# Mutating a helical minibinder against thioredoxin

The starting design was a 77-residue minibinder with two helices lying against a thioredoxin from Gammaproteobacteria. The structures and binding outcomes here were all computed, with no affinity measurements behind them.

Target sequence: MSSMTVRVELFHAPNCPRCERARILMRELAAGFGDRLDYRERDVVAALEDAARLGILATPTIVIDGRLAFTGLPAKDSLQTALQTAVEAEDRAEP

Starting binder sequence: SSSSESELEEELEEMKEEFAKGFKKIGEYRDRYDENAEADDDDDEDARELRELKEAIRRKQERFLRLVEELRREEEE

Folding the sequences together gives this model.
Amino acid sequence: MSSMTVRVELFHAPNCPRCERARILMRELAAGFGDRLDYRERDVVAALEDAARLGILATPTIVIDGRLAFTGLPAKDSLQTALQTAVEAEDRAEP
Amino acid sequence: SSSSESELEEELEEMKEEFAKGFKKIGEYRDRYDENAEADDDDDEDARELRELKEAIRRKQERFLRLVEELRREEEE
């Protein structure tokens, strides 16, 4: 579970309509990947040190395996593809 | 805690509020940008404004990280 799971973090802020839409989208997509994703939502101000080290300049921002993947609200297909690609990369690293 | 540590903590709290305002402003600006999908003079001014807002956040992030390291050093003493 732990070392083979893709870590996905959504950095968000309060009073952010795009963040709310990103949450809904991520929760829907993460459900389809089950235990293959370790999905977490993080408040950008509460996690300000991590946001600063990652160079997050806007919310929402989606981080996959410690790398910035999307800044802003991504299209559903683009996000699905990025998550699928990350999951497939973990599978290839295993064999 | 000491007077110096208290001043650092106050500055860090002030910076958190400035970050919250900065992220909100960038979000509002990007919403306007989407609504103003016309490309001409507004895009140039909008692009410059957004770049300036992001650069301001980047500078604050660098300062914030320096203050965090300063606070940690004082807590180790």

On the binder's first helix, K16 rested on target V45, F19 on target L48, I26 on target A58, and F23 on target V44, I56, L57 and A58. Binder R30 hydrogen-bonded to the backbone of target T71, while D31 and D34 formed salt bridges with target R18.

On the second helix, K54 and I57 leaned on target L57, and Q61 touched target A52 while hydrogen-bonding to the backbone of target I56. Binder F64 and L65 covered the target helix bearing L48, E49, A52 and R53, and binder R72 paired with target E49.

## Variant 1: D31S and Q61L

With both mutations present, the binder's predicted hold loosened drastically, and no reliable bound arrangement emerged. Serine lacked the charge with which D31 had engaged target R18, and leucine could not reproduce Q61's hydrogen bond to the target I56 backbone. Either loss could have been responsible. The starting design remained the reference, meaning the best design so far, on which each new variant was built.

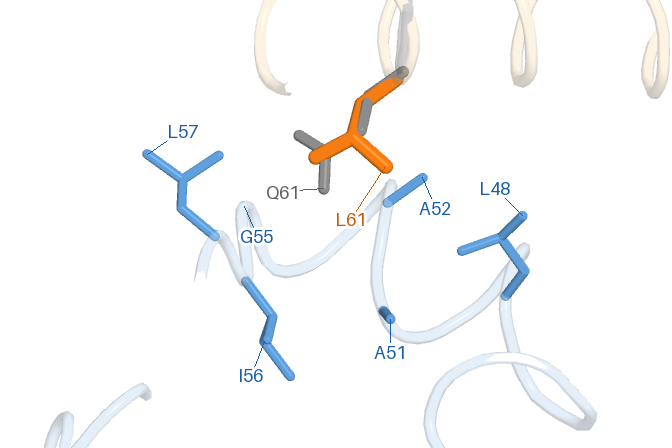
Binder Q61L near target A52, I56 and L57, with the old side chain in gray, the new one in orange and target residues in blue. These views use one predicted model apiece and draw its polar contacts as dashes; some don't hold up in repeat predictions, and the text doesn't count them.

## Variant 2: K16F, D31G and R58L

Judged against the reference, this set conferred greatly diminished predicted binding and was dropped. K16 had lain against target V45, D31 had paired with target R18, and R58 had only grazed target L57. The variant could not be placed with confidence. Glycine may have hurt by removing a charge and loosening the helix, but its effect was not isolated.

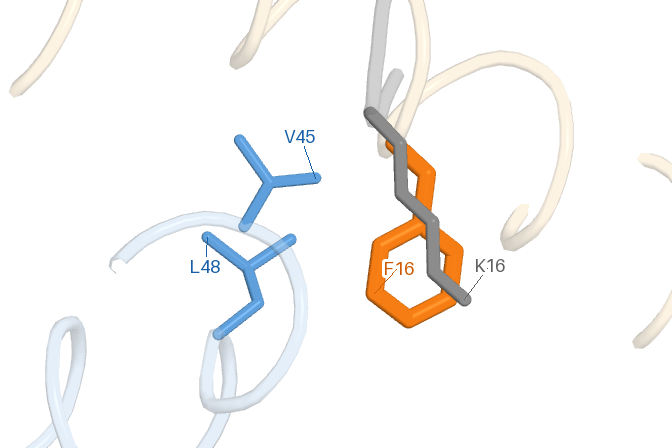
Binder K16F beside target V45 and L48.

## Variant 3: K54M

According to the prediction, K54M made the binder better at holding the target, and this variant became the reference. Both lysine and methionine rested against target L57, so the partner stayed the same. A plausible reading is that an uncharged side chain suited this hydrophobic spot better, since lysine's charged tip is costly to shield from water.

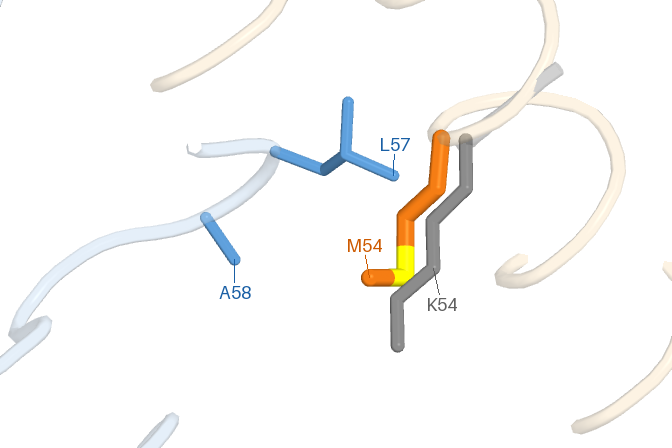
Binder K54M with target L57 and A58.

## Variant 4: A20I, Q61N and F64M

When these mutations were made, modelled recognition deteriorated severely, leaving no trustworthy placement, and the reference stood. A20 had brushed target V45, and F64 had covered target L48 and E49. Asparagine preserved Q61's amide on a shorter arm, perhaps too short to reach the target I56 backbone. Losing the aromatic ring at binder position 64 may also have contributed.

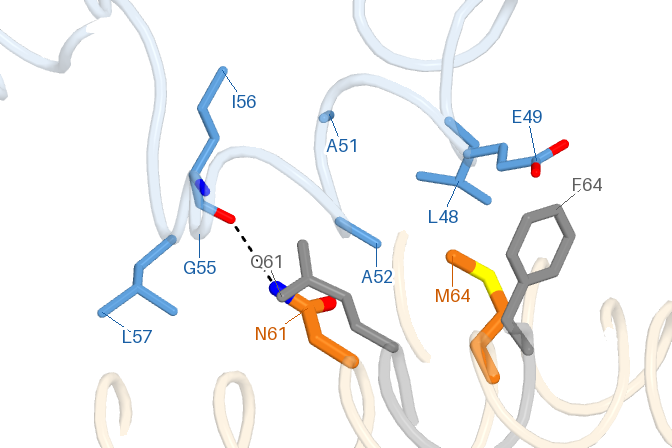
Binder Q61N and F64M with target L48, E49, A52 and I56.

## Variant 5: G27I, R30Q and E49I

With this trio in place, the computed hold tightened, and all three mutations were carried forward. G27 had made no lasting contact, whereas isoleucine reached target C16. In the reference, binder R30 had a backbone hydrogen bond with target R18 but also put two positive charges close together; glutamine only skimmed target R18, A58 and T59. Binder position 49 stayed out of contact. New hydrophobic packing and reduced repulsion were both reasonable explanations, and this variant could not separate them.

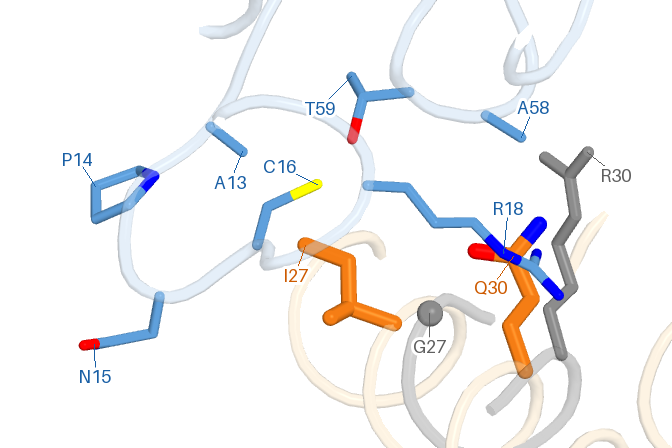
Binder R30Q and G27I with target C16, R18, A58 and T59.

## Variant 6: I26V, I27R, Q61V and L65F

Compared with the reference, this combination gave far weaker predicted binding, with no dependable complex, and was discarded. I26 had been marginal, but arginine put a charge where I27 had met target C16. Valine removed the amide that bonded to the target I56 backbone, and phenylalanine added bulk where L65 had fitted against target A52 and R53. Any of these could have contributed.

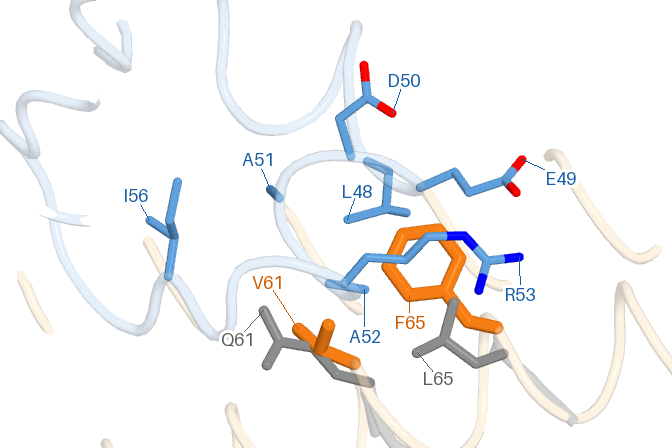
Binder L65F and Q61V, laid onto the earlier design's pose, with target A52, R53 and I56.

## Variant 7: K16P, A20S, F64G and E69D

The prediction had these mutations making the binder much worse at holding the target, so the reference stayed. Beforehand, K16 had contacted target V45 and L48, A20 had grazed target V45, F64 had covered target L48 and E49, and E69 had paired with target R53. The new arrangement was too uncertain to read. Proline and glycine both tend to destabilize helices, and glycine also removed a large packing surface, making them the likeliest suspects.

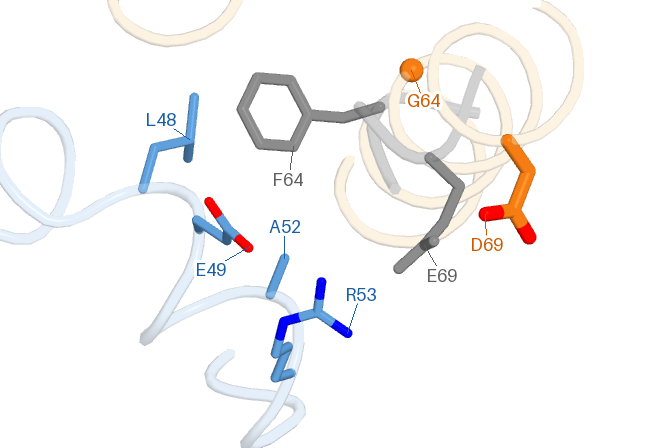
Binder F64G and E69D, overlaid on the earlier design's pose, with target L48, E49 and R53.

## Variant 8: F19W, I26M, I57M and L65E

Once these changes were made, predicted recognition fell away sharply, with no convincing docked structure, and none was kept. F19 had sat on target L48, I57 on target L57, and I26 lightly against target L57 and A58. Tryptophan may have been too large, and the methionines too flexible. Glutamate also introduced a charge where L65 had offered a nonpolar surface to target A52 and R53.

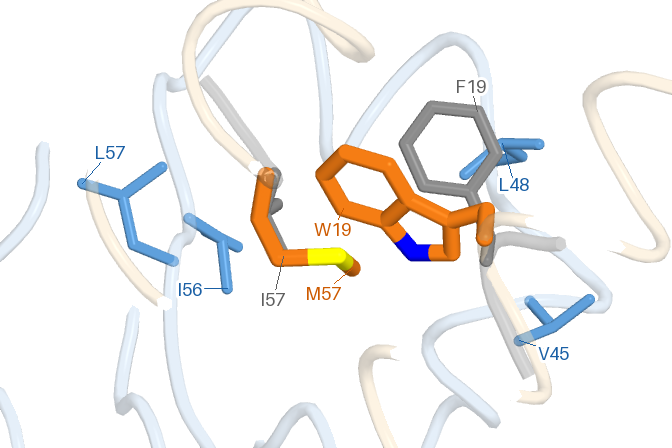
Binder F19W and I57M, superimposed on the earlier design's pose, with target L48 and L57.

## Variant 9: D34Q

With D34Q present, the binder's expected grip stayed about the same, and the reference kept its aspartate. The salt bridge to target R18 became a hydrogen bond to the same residue. Apparently a neutral polar partner served this arginine about as well as a charged one.

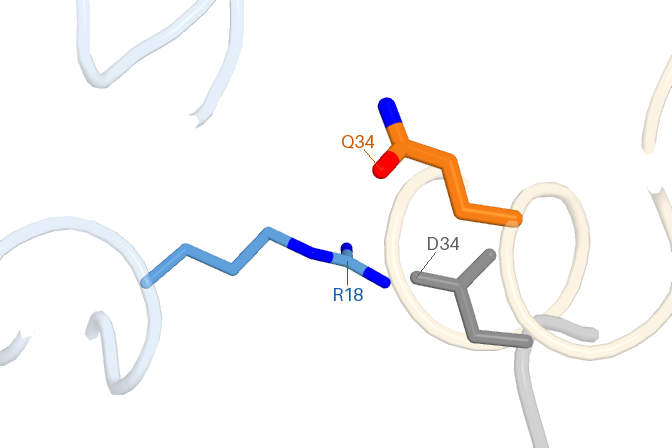
Binder D34Q beside target R18.

## Variant 10: F23Y and E74K

Set against the reference, this pair conferred improved predicted binding, and both mutations were adopted. Tyrosine preserved the ring's packing against target V44, L57 and A58 and added a hydrogen bond to the target I56 backbone. Binder Q30 also settled against target R18, while position 74 had no persistent contact before or after. The hydroxyl was the likelier cause, since loops often leave backbone groups available for bonding, although E74K could have contributed.

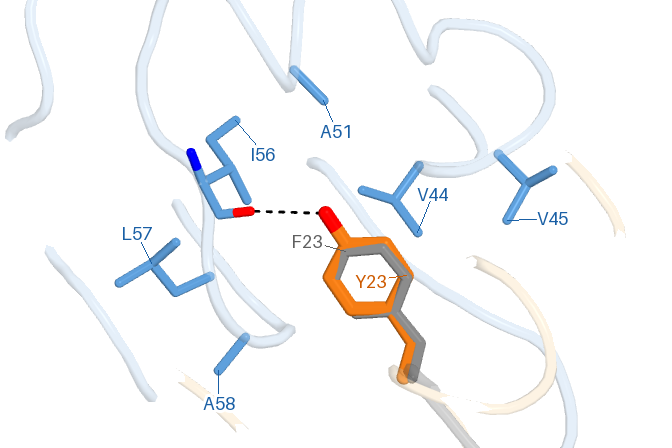
Binder F23Y among target V44, I56, L57 and A58.

## Variant 11: Q30N, D34N, M54A and E69G

By the prediction, these mutations left the binder about equally good at holding the target, and they were not retained. N30 still leaned on target R18, and A54 still met target L57. N34 reduced a salt bridge with target R18 to a glancing contact, and G69 gave up the bridge to target R53. This suggested that neither bridge was essential, and that methionine's earlier benefit owed more to removing lysine than to its own length.

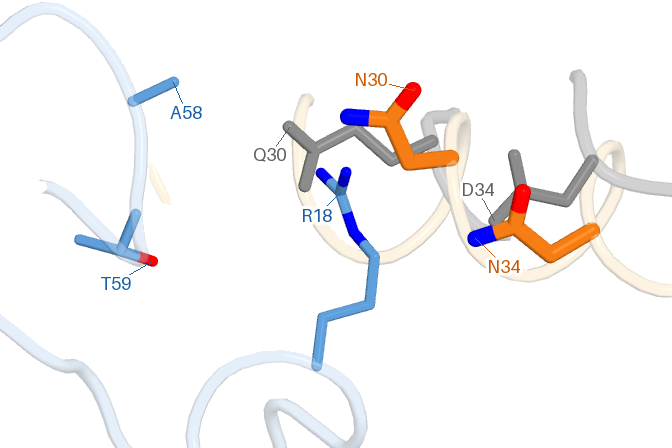
Binder Q30N and D34N with target R18, A58 and T59.

## Variant 12: Y33I and I57L

After these substitutions, modelled recognition continued essentially unaltered, and the reference was unchanged. Leucine at binder position 57 met target L57 as isoleucine had, consistent with their similar size and hydrophobicity. Binder position 33 remained out of contact. Elsewhere, Y23 lost its packing against target A58 and Q30 against target R18, at no evident net cost.

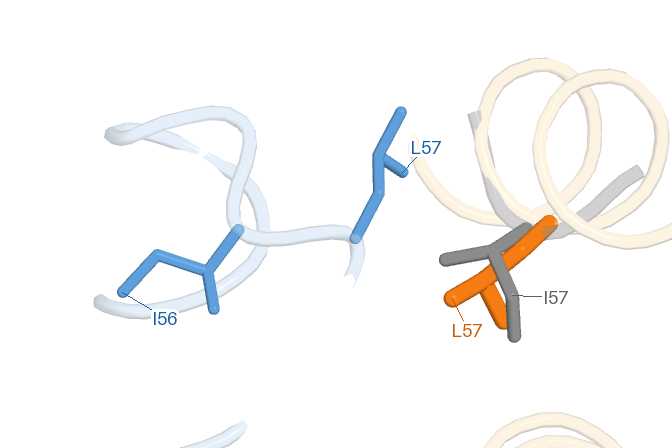
Binder I57L next to target I56 and L57.

## Variant 13: Y23Q, D34G, Q61R and L65F

With this group present, the predicted hold weakened so much that no credible placement remained, and the group was rejected. Y23 and Q61, which both bonded to the target I56 backbone, were replaced together, and the ring against target V44, L57 and A58 disappeared. That probably mattered more than losing D34's bridge to target R18, though added bulk at binder position 65 was another candidate.

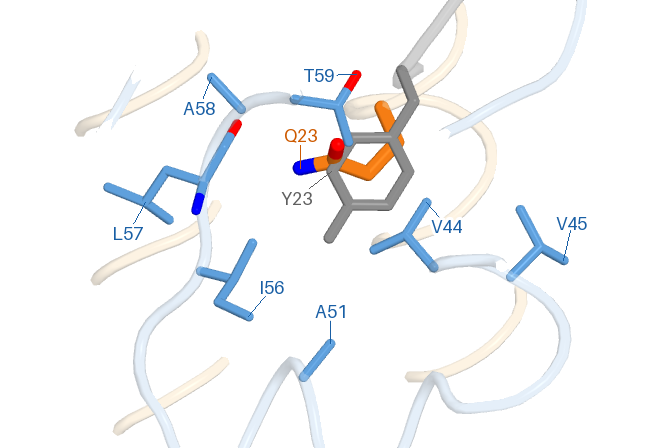
Binder Y23Q among target V44, I56, L57 and A58.

## Variant 14: Y33I, D42P, D46E and E69D

Relative to the reference, these mutations conferred stronger computed binding, and all four were carried forward. The shorter D69 preserved the salt bridge to target R53, and binder Q30 gained a hydrogen bond to the target T59 backbone. Binder positions 33, 42 and 46 had no consistent target contact in either design. Proline might have stiffened the binder's connecting loop, but the contacts did not reveal which mutation helped.

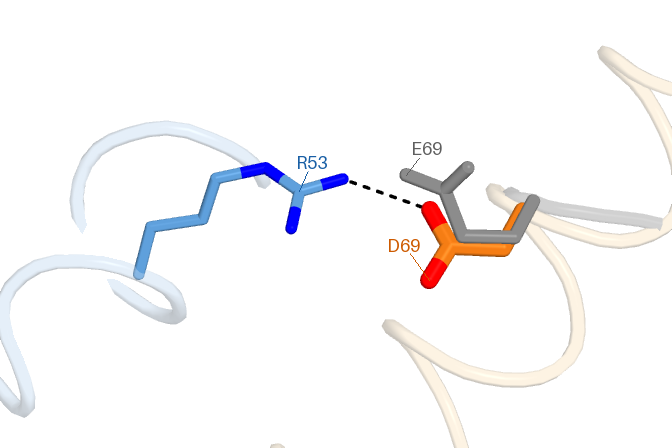
Binder E69D beside target R53.

## Variant 15: R48A and Q61L

According to the model, this pair made the binder far worse at holding the target, with no reliable bound position, and it was set aside. Binder R48 had made no regular target contact, whereas Q61 had touched target A52 and bonded to the target I56 backbone. This pointed toward a need for glutamine's amide, although an indirect effect of R48A could not be excluded.

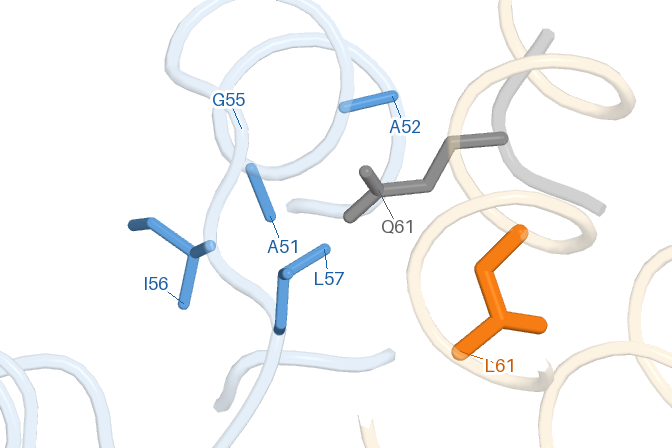
Binder Q61L, laid onto the earlier design's pose, with target A52, G55 and I56.

## Variant 16: I26E, D31P, R58G and L65E

When these were introduced, predicted recognition deteriorated steeply, and the reference stood. In that reference, I26 had grazed target L57 and A58, D31 had rested on target P17, R58 on target L57, and L65 on target A52 and R53. No new contacts could be trusted. Possible causes included acids replacing nonpolar side chains at the interface, and a proline or glycine weakening each helix.

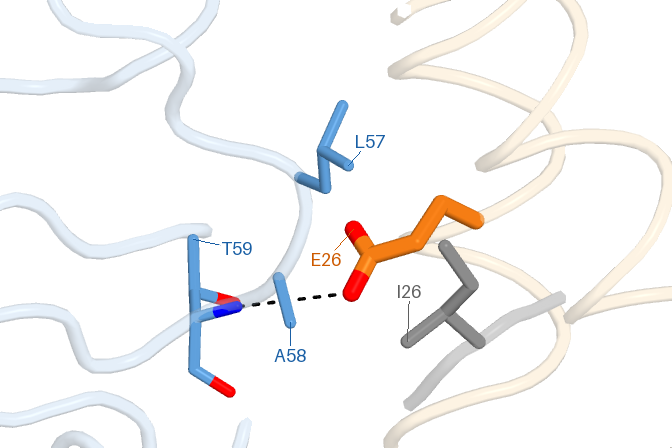
Binder I26E near target L57, A58 and T59.

## Variant 17: F64L, L65Q and V68I

With these mutations in place, the modelled hold loosened greatly and the binder's position became uncertain, so they were dropped. All three faced the same target helix: F64 had covered target L48 and E49, L65 had met target A52 and R53, and V68 had skimmed target E49 and R53. Shrinking the first while making the second polar plausibly undermined this patch.

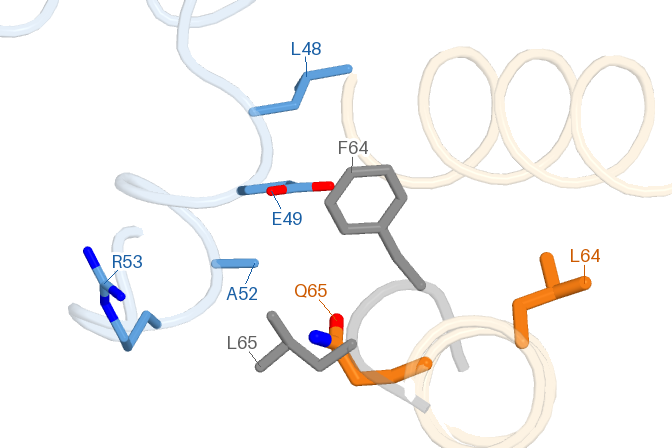
Binder L65Q and F64L with target L48, E49, A52 and R53.

## Variant 18: A20G and D44S

Judged against the reference, this pair conferred no appreciable change in predicted binding and was not adopted. Glycine brushed target V45 as alanine had, and binder position 44 stayed off the interface. The alanine methyl group seemed to contribute little.

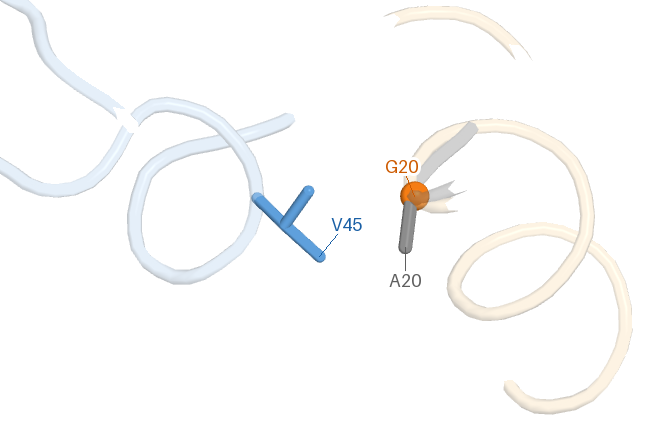
Binder A20G beside target V45.

## Variant 19: A20I, Y23F, F64M and R72F

The prediction showed these mutations making the binder worse at holding the target, and the reference was retained. I20 made fuller contact with target V45. F23 kept its packing but lost the hydrogen bond to the target I56 backbone, M64 held target L48 but not E49, and F72 traded a salt bridge with target E49 for a faint touch. The losses presumably outweighed the added packing.

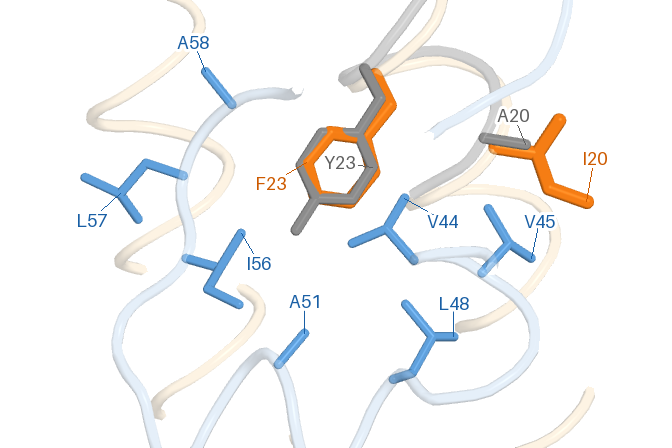
Binder Y23F and A20I with target V44, V45, I56 and L57.

## The resulting design

Variant 14 was the best overall, with far better predicted binding than the start and a confidently modelled interface. It carried F23Y, G27I, R30Q, Y33I, D42P, D46E, E49I, K54M, E69D and E74K.

Final binder sequence: SSSSESELEEELEEMKEEFAKGYKKIIEYQDRIDENAEADDPDDEEARILRELMEAIRRKQERFLRLVDELRRKEEE

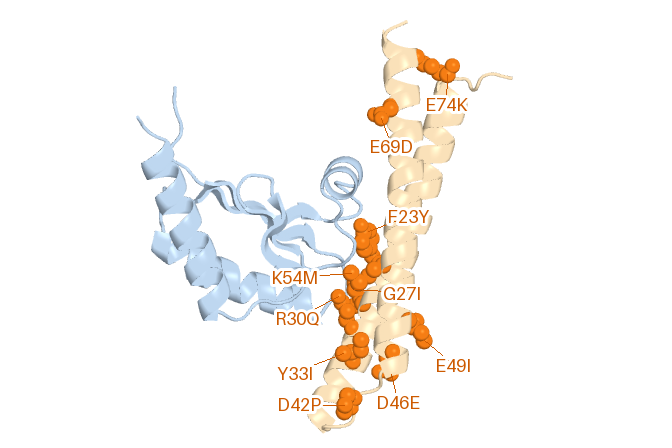
The whole final complex, with the target in pale blue, the binder in pale orange and side chains that differ from the start as orange spheres.

## What this target wants from a binder

The predictions favored hydrophobic packing around target L57 combined with hydrogen bonds to the neighboring I56 backbone, supplied by binder Y23 and Q61. Every variant that replaced Q61 fared far worse, although each carried other mutations too. Uncharged, nonpolar side chains suited binder positions 54 and 57. Against the target helix from L48 to R53, the favored binder residues were F19, F64 and L65, again on evidence from combined mutations.

Near target C16 and R18, the models preferred isoleucine at binder position 27 together with a neutral amide at 30. The salt bridges from binder positions 34 and 69 looked more negotiable. The predictions argued against combinations that put charges into the nonpolar patches, stripped away interface rings, or placed proline within a contacting helix. Glycine was tolerated at binder positions 20 and 69, but appeared at 31, 58 and 64 only in variants predicted to bind much more weakly.